# Nanobody substitutions against a bacterial HTH cro/C1-type protein

The target is a bacterial HTH cro/C1-type domain-containing protein.

Target sequence: MEFNTNMKKMFGKRLRELRTSKMLTQETVAELIDIKPENYSRIENGLSFPKPENIVKISKVLNVEIAELFQFSHLNDYDKILDAIIEKLKTDKDTTVITYKFLKSIGKL

Starting nanobody, numbered sequentially along the chain: EVQLVESGGGLVQPGGSLRLSCAASGRTFSTKAMGWFRQAPGQEREFVALIIWRSGRTDYSDSAKGRFTISRDNAKNTVYLQMNSLKPEDTGVYFCAAFDKEEVRFAYWGQGTQVTVSS

Predicted structure:
Amino acid sequence: MEFNTNMKKMFGKRLRELRTSKMLTQETVAELIDIKPENYSRIENGLSFPKPENIVKISKVLNVEIAELFQFSHLNDYDKILDAIIEKLKTDKDTTVITYKFLKSIGKL
Amino acid sequence: EVQLVESGGGLVQPGGSLRLSCAASGRTFSTKAMGWFRQAPGQEREFVALIIWRSGRTDYSDSAKGRFTISRDNAKNTVYLQMNSLKPEDTGVYFCAAFDKEEVRFAYWGQGTQVTVSS
Repeated sequence: MEFNTNMKKMFGKRLRELRTSKMLTQETVAELIDIKPENYSRIENGLSFPKPENIVKISKVLNVEIAELFQFSHLNDYDKILDAIIEKLKTDKDTTVITYKFLKSIGKL
Repeated sequence: EVQLVESGGGLVQPGGSLRLSCAASGRTFSTKAMGWFRQAPGQEREFVALIIWRSGRTDYSDSAKGRFTISRDNAKNTVYLQMNSLKPEDTGVYFCAAFDKEEVRFAYWGQGTQVTVSS
């Protein structure tokens, strides 16, 4: 549930990034793919996720590969995740030990 | 079988104006949008302006806003680009394009017309 919502949010941010880089408005993209502007806006705001048919249409209108629509790791909430991990490690010895053992086991320490 | 023919390009001094035309022809031409793109040497083709055919609504790139105006003649399937206050960085080949709703992309392109802005 929470992960699905985060993915829709990240996908929407990526669409906005790609669309603005192409200098197209939401209204233009929506008209070109035959959906209502408000429905397209909801996708970019992470309030909905497009059906596969519309994913393909969006990739074509933006002239990008479908895979590029999902390249949004640079838009995640890294600082928020980092802060949460640091706070947990400062207050939970068991988690700290487990984290240390894991990182050591994969060669990251 | 859709053909796009551009005209109106040329050499112009900085600050000058040009008017480009693009006539579309074909047996069953139908499009959602027509527009203009340009390409300078060594650069990728970039969006300049478009017009949504049904509504007449227009969009412009940042570099075109305030200086260029796209318009259309529905009866002739023709679009125009009025380019004012031209700058050397506007130099390039200007392509007319038409949107194919089945392919959901600008699929029809003209051969291009050269615009050179030089003192």

All structures and binding outcomes described here are computed predictions, not measurements.

1. What happens when the binder's CDR2 loop changes arginine 57 to serine? The variant scores above the start and becomes the working design. Arg57 lies against target Glu27 and forms a salt bridge with Glu31, whereas Ser57 hydrogen-bonds to Glu27. Binder Arg54 takes over the bridge, and binder Ile52 and Asp59 gain contacts with target Thr28 and Leu24, respectively, suggesting a closer fit.

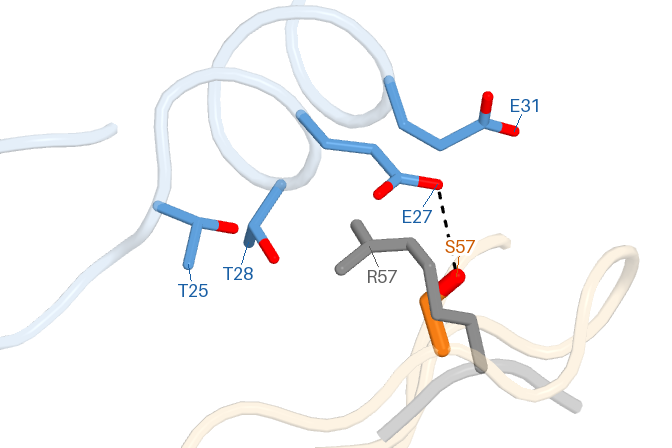
Arginine 57 (gray) to serine (orange), with target Thr25, Glu27, Thr28 and Glu31 (blue). Here and below, any dashes link polar atoms that lie close in one sampled model; the text counts only contacts that most of the models share.

2. How do leucine 50 to valine in CDR2 and glutamate 103 to serine in CDR3 fare together? They score far below the working design, with no reliable pose. Leu50 normally rests on target Thr28, while Glu103 only grazes target Lys60. Shortening Leu50 may leave a gap, but neither substitution is tested alone.

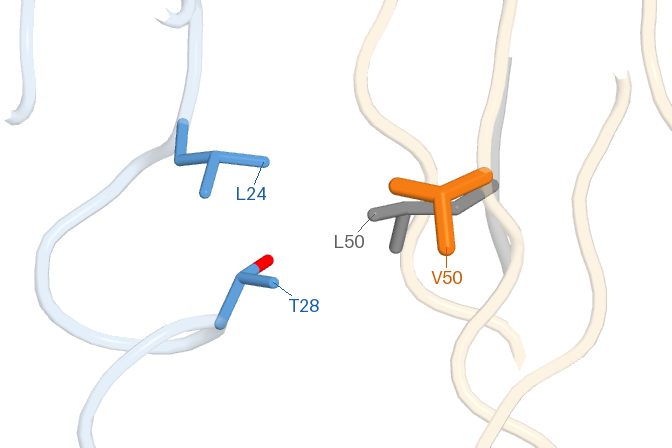
Leucine 50 to valine, with target Leu24 and Thr28.

3. What does phenylalanine 99 to leucine do in CDR3? It scores far below the working design, and the binder cannot be placed with confidence. Phe99 sits against target Leu32 and Val61. Leucine is also hydrophobic, so this patch probably needs the ring's size and shape as well.

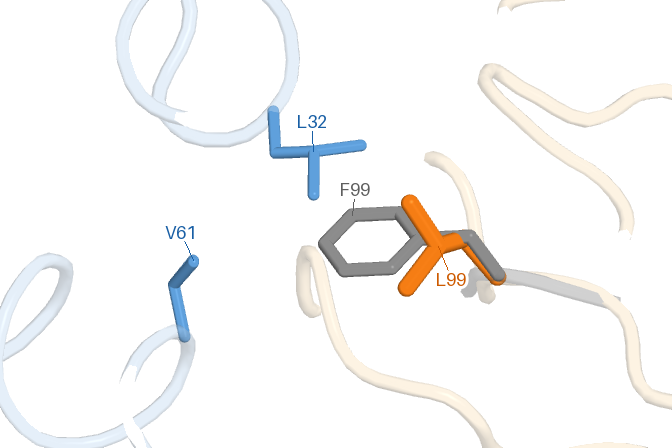
Phenylalanine 99 to leucine, laid onto the earlier pose, with target Leu32 and Val61.

4. Where does aspartate 59 to glutamate, in CDR2, leave the binder? It scores far below the working design. Both acids hydrogen-bond to target Thr25 and Thr28, but Glu59 loses the bond to the Thr25 backbone and the contact with Leu24. Binder Ile52, Ser57 and Asp62 also lose contacts, so the longer acid may disturb the local fit.

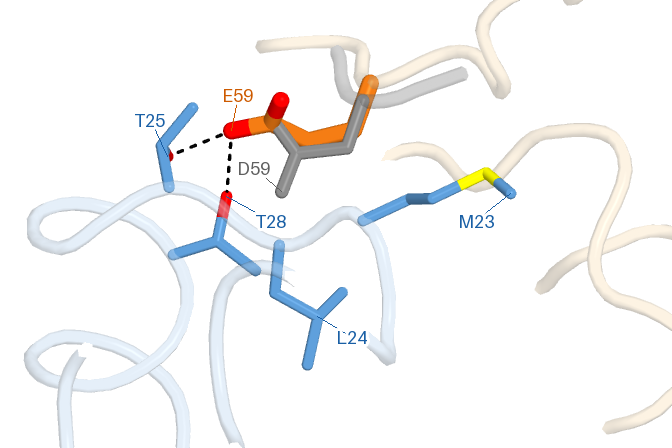
Aspartate 59 to glutamate, with target Met23, Leu24, Thr25 and Thr28.

5. What follows from glutamate 103 to tryptophan? This step scores below the working design. A large aromatic ring replaces a negative charge, yet either side chain only brushes target Lys60, so the contacts do not explain the drop.

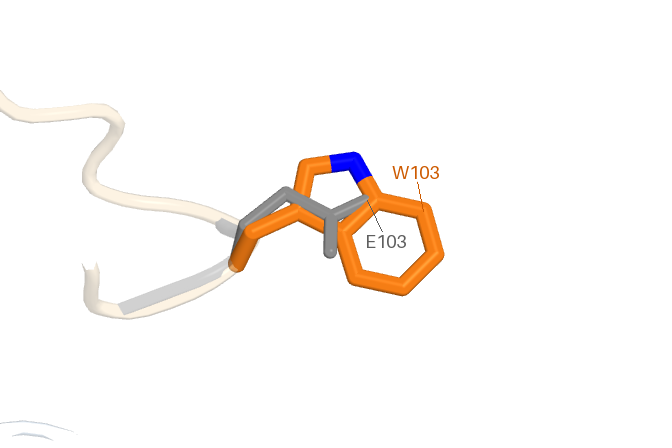
Glutamate 103 to tryptophan, with no target residue close enough to draw.

6. What about lysine 32 to asparagine in CDR1, with isoleucine 52 to phenylalanine in CDR2? The pair scores below the working design. Asn32 loses the lysine's salt bridges to target Glu31 and Asp34, while Phe52 keeps contact with target Thr28 and Glu31 and adds Leu32. Binder Ser55 gains a hydrogen bond to Glu31, but binder Arg54, Ser57 and Asp59 lose interactions. The lost charge pairing may outweigh the added packing.

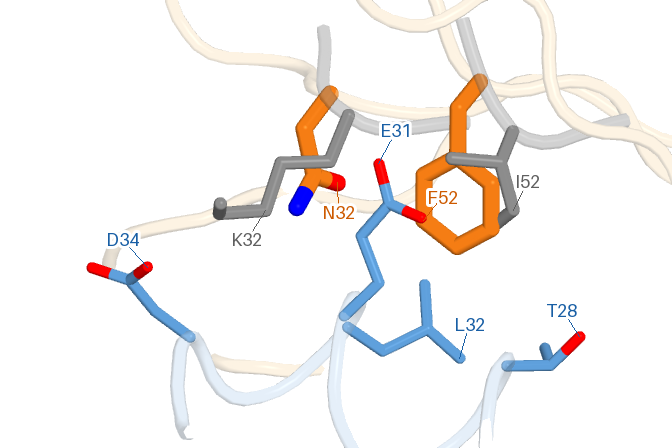
Lysine 32 to asparagine and isoleucine 52 to phenylalanine, with target Thr28, Glu31, Leu32 and Asp34.

7. How does the binder respond to phenylalanine 99 to glycine plus glutamate 103 to aspartate? It scores far below the working design, without a dependable pose. Glycine removes the ring covering target Leu32 and Val61, while aspartate keeps the charge near target Lys60. Step 3 suggests that losing the ring could be enough.

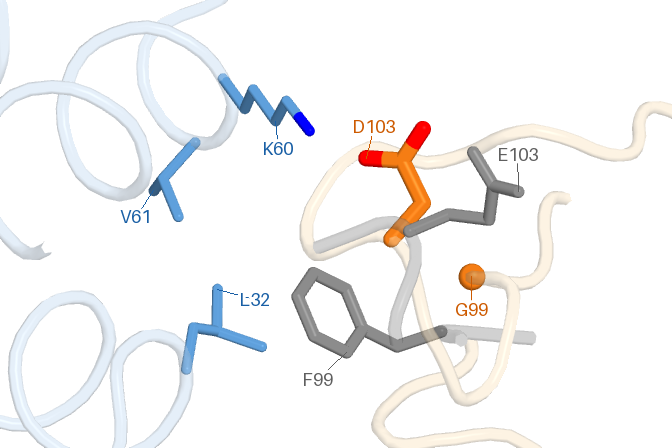
Phenylalanine 99 to glycine and glutamate 103 to aspartate, with target Leu32, Lys60 and Val61.

8. What comes of lysine 32 to asparagine with valine 104 to methionine in CDR3? The result scores far below the working design, and its placement is uncertain. Asparagine cannot form the lysine's salt bridges to target Glu31 and Asp34, and methionine may crowd the spot where Val104 meets target Lys57 and Lys60. Either could contribute.

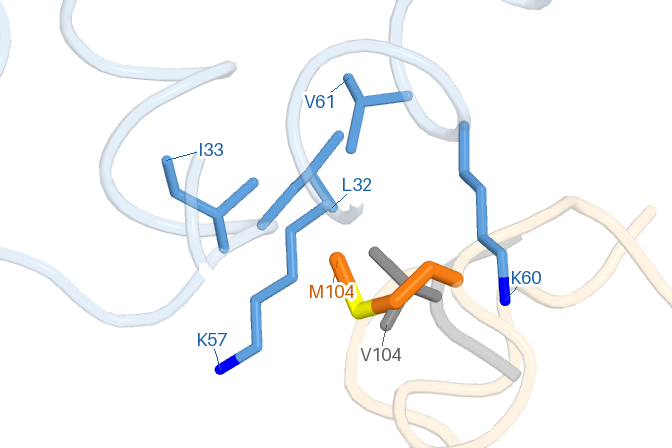
Valine 104 to methionine, with target Lys57, Lys60 and Val61.

9. How do lysine 32 to histidine and phenylalanine 99 to valine compare with the working design? Together they score far below it, giving no trustworthy pose. Mostly neutral histidine is probably a poorer partner for target Glu31 and Asp34, and valine offers less surface to target Leu32 and Val61.

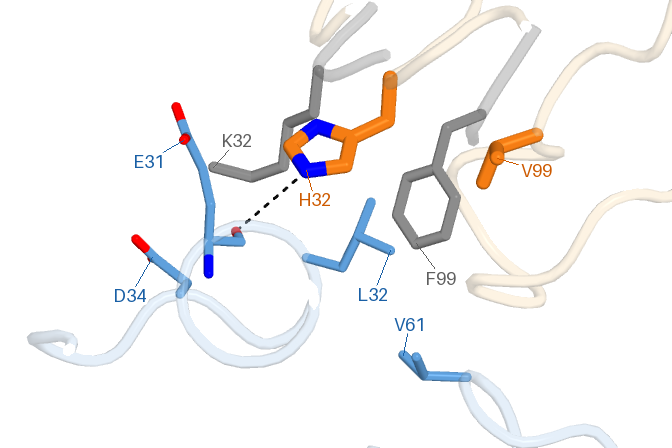
Lysine 32 to histidine and phenylalanine 99 to valine, with target Glu31, Leu32, Asp34 and Val61.

10. What is the effect of isoleucine 52 to valine? It scores about level with the working design, which keeps Ile52. Both side chains lie against target Thr28 and Glu31, so isoleucine's extra carbon appears to add little.

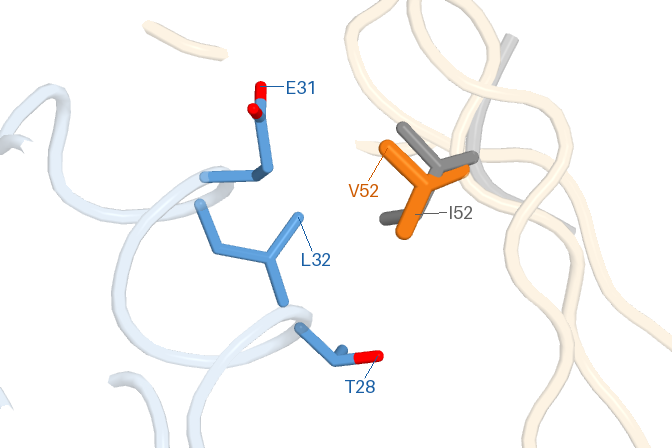
Isoleucine 52 to valine, with target Thr28, Glu31 and Leu32.

11. How does aspartate 59 to serine turn out? The variant scores far below the working design. Ser59 keeps a hydrogen bond to target Thr28 but loses the bonds to Thr25 and the surrounding packing, and binder Ser61 loses touch with target Met23. Serine seems too small to span this surface.

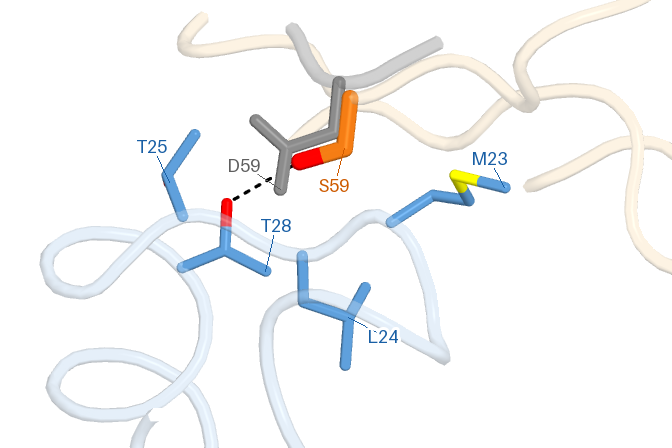
Aspartate 59 to serine, with target Met23, Leu24, Thr25 and Thr28.

12. What happens with phenylalanine 99 to methionine? It scores far below the working design, and no convincing pose emerges. Though hydrophobic, the flexible methionine apparently cannot replace a flat, rigid ring against target Leu32 and Val61.

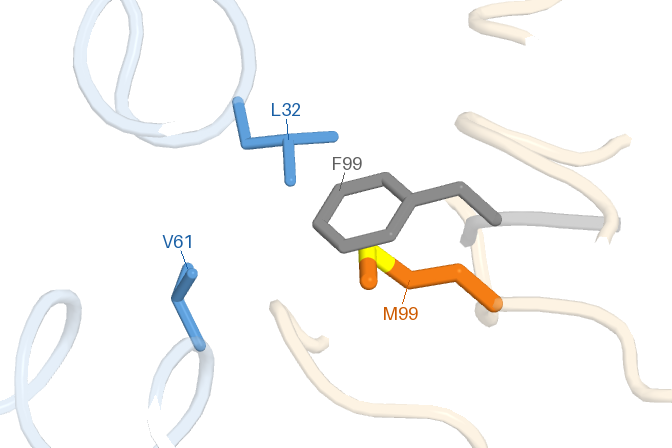
Phenylalanine 99 to methionine, with target Leu32 and Val61.

13. Where do aspartate 59 to tyrosine and glutamate 103 to aspartate lead? The pair scores above the working design, and both are carried forward. Tyr59 trades the hydrogen bonds to target Thr25 and Thr28 for one to Glu31 and lies across Glu27, Thr28 and Glu31. Asp103, like Glu103, hardly reaches target Lys60. The pose shifts: in the binder's framework, Glu44 gains a salt bridge and Phe47 a backbone hydrogen bond to target Lys22, and Glu46 meets target Met23. These gains may outweigh packing lost by binder Lys32, Leu50 and Ile52, though neither substitution can be credited alone.

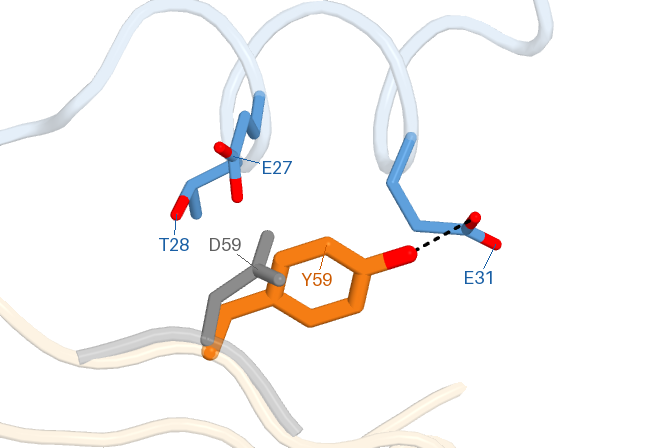
Aspartate 59 to tyrosine, with the old binder laid onto the new pose beside target Glu27, Thr28 and Glu31.

14. What do serine 57 to arginine and valine 104 to serine do together? This variant scores above the working design and replaces it. In the shifted pose, neither Ser57 nor Arg57 holds a steady target contact. Val104 leans on target Lys57, whereas Ser104 only skims Lys57, Lys60 and Val61. Binder Arg105 now settles against Lys60, which may help, but the two substitutions' effects cannot be separated.

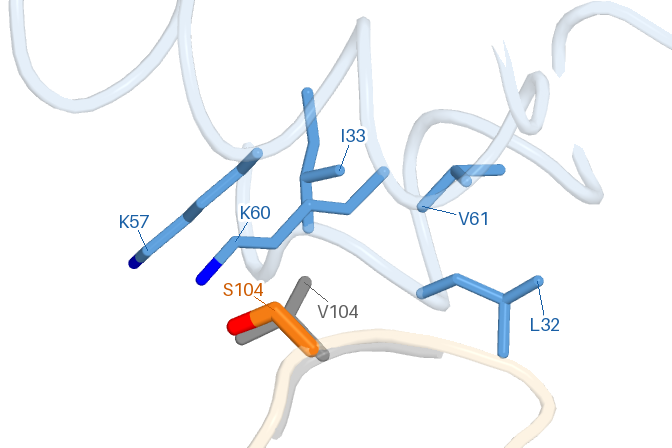
Valine 104 to serine, with target Lys57, Lys60 and Val61.

15. What results from lysine 32 to glutamate with phenylalanine 99 to leucine? The combination scores far below the working design and lacks a reliable pose. Glu32 probably repels target Glu31 and Asp34, the lysine's partners. Leu99 removes the ring from target Leu32 and Val61, a change already costly in step 3.

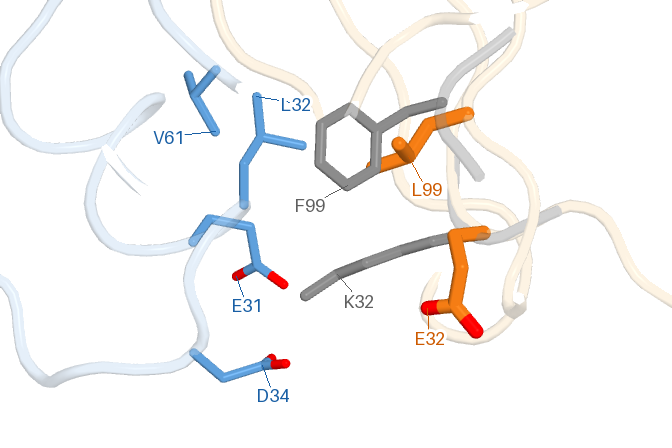
Lysine 32 to glutamate and phenylalanine 99 to leucine, laid onto the earlier pose, with target Glu31, Leu32, Asp34 and Val61.

16. How does phenylalanine 99 to tryptophan fare? It scores below the working design. Trp99 still covers target Leu32 and Val61, and binder Asp103 gains a backbone hydrogen bond to target Lys60, but binder Arg105 loses its contact there. The larger ring seems to preserve the pose while fitting less well.

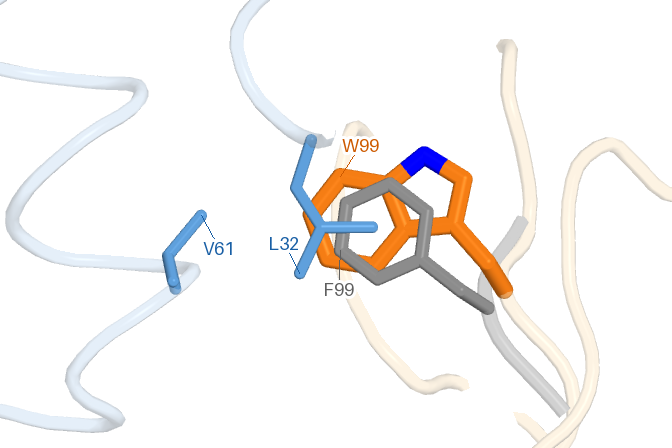
Phenylalanine 99 to tryptophan, with target Leu32 and Val61.

17. What about isoleucine 52 to aspartate alongside phenylalanine 99 to methionine? The binder scores far below the working design, its position unresolved. Asp52 puts an acid where isoleucine touches target Glu31, which may cause repulsion. However, step 12 suggests that Met99, lacking a ring for target Leu32 and Val61, could cause the drop alone.

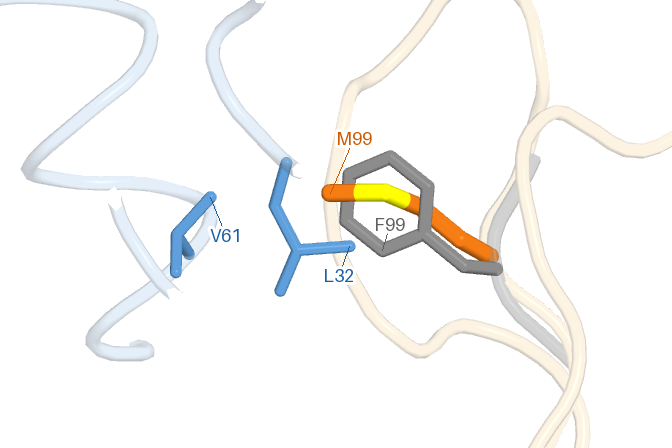
Phenylalanine 99 to methionine, with target Leu32 and Val61.

18. How do aspartate 103 to asparagine and phenylalanine 106 to tryptophan, both in CDR3, perform? They score far below the working design. Position 103 still grazes target Lys60, position 106 still rests on target Leu32, and binder Leu50 gains contact with target Thr28. These contacts leave the drop unexplained.

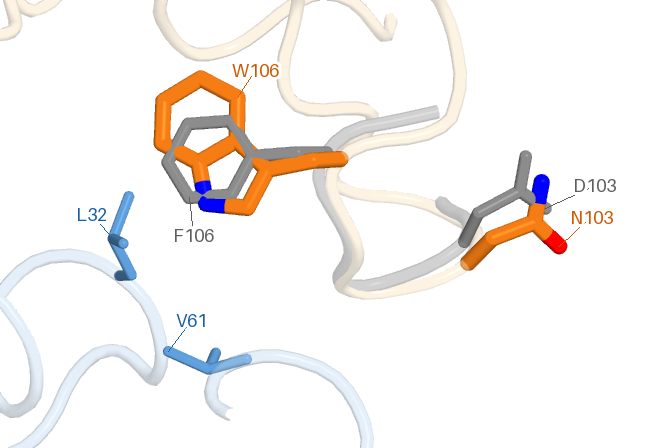
Aspartate 103 to asparagine and phenylalanine 106 to tryptophan, with target Leu32 and Val61.

19. What follows from aspartate 103 to threonine with phenylalanine 106 to valine? This pair scores far below the working design and cannot be placed reliably. Thr103 removes a negative charge near target Lys60, and Val106 removes a ring from target Leu32. Either loss may matter.

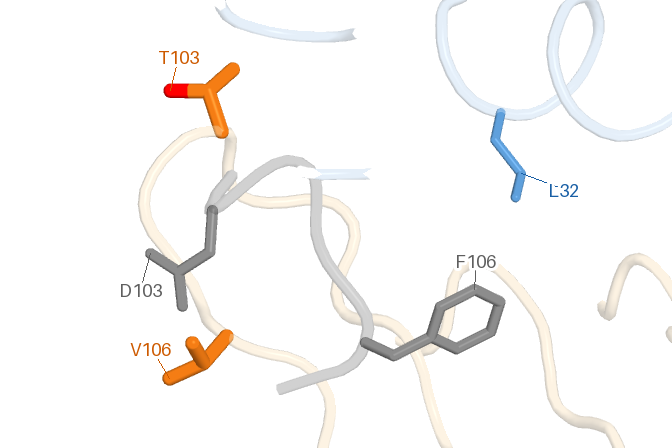
Aspartate 103 to threonine and phenylalanine 106 to valine, laid onto the earlier pose, with target Leu32.

The best design is the one from step 14, which scores far above the start and has a confidently predicted interface. It carries Tyr59, Asp103 and Ser104, with the original Arg57 restored.

Final sequence: EVQLVESGGGLVQPGGSLRLSCAASGRTFSTKAMGWFRQAPGQEREFVALIIWRSGRTYYSDSAKGRFTISRDNAKNTVYLQMNSLKPEDTGVYFCAAFDKEDSRFAYWGQGTQVTVSS

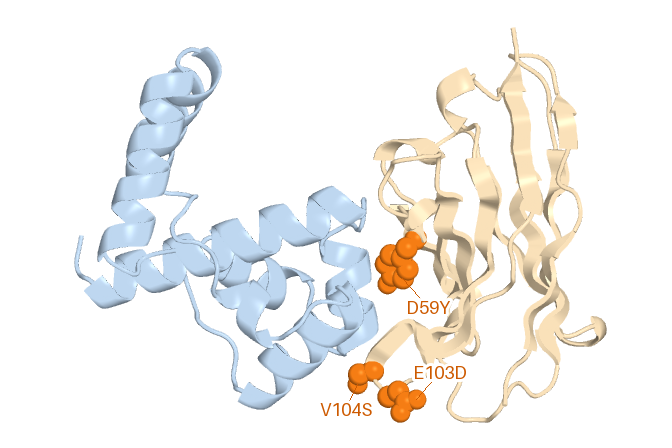
The final complex, with the target pale blue, the binder pale orange and side chains that differ from the start as orange spheres.

The predictions favor a binder that covers target Leu32 and Val61 with Phe99, supported by hydrophobic Leu50 and Phe106 against Leu32. They also favor a positive Lys32 facing target Glu31 and Asp34, and a branched hydrophobic residue at binder position 52. In the preferred pose, reached with Tyr59 and Asp103 together, the tyrosine lies along the target helix and hydrogen-bonds to Glu31. Framework Glu44, Glu46 and Phe47 engage the target around Lys22 and Met23, while binder Arg105, beside a small Ser104, meets target Lys60.

The clearest things to avoid are a nonaromatic residue at binder position 99 and, less severely, tryptophan at 99 or 103. Glutamate and serine at 59 both fare badly in the earlier pose. Replacing Lys32, Leu50 or Phe106 also looks unfavorable for predicted binding, although that evidence comes only from paired substitutions.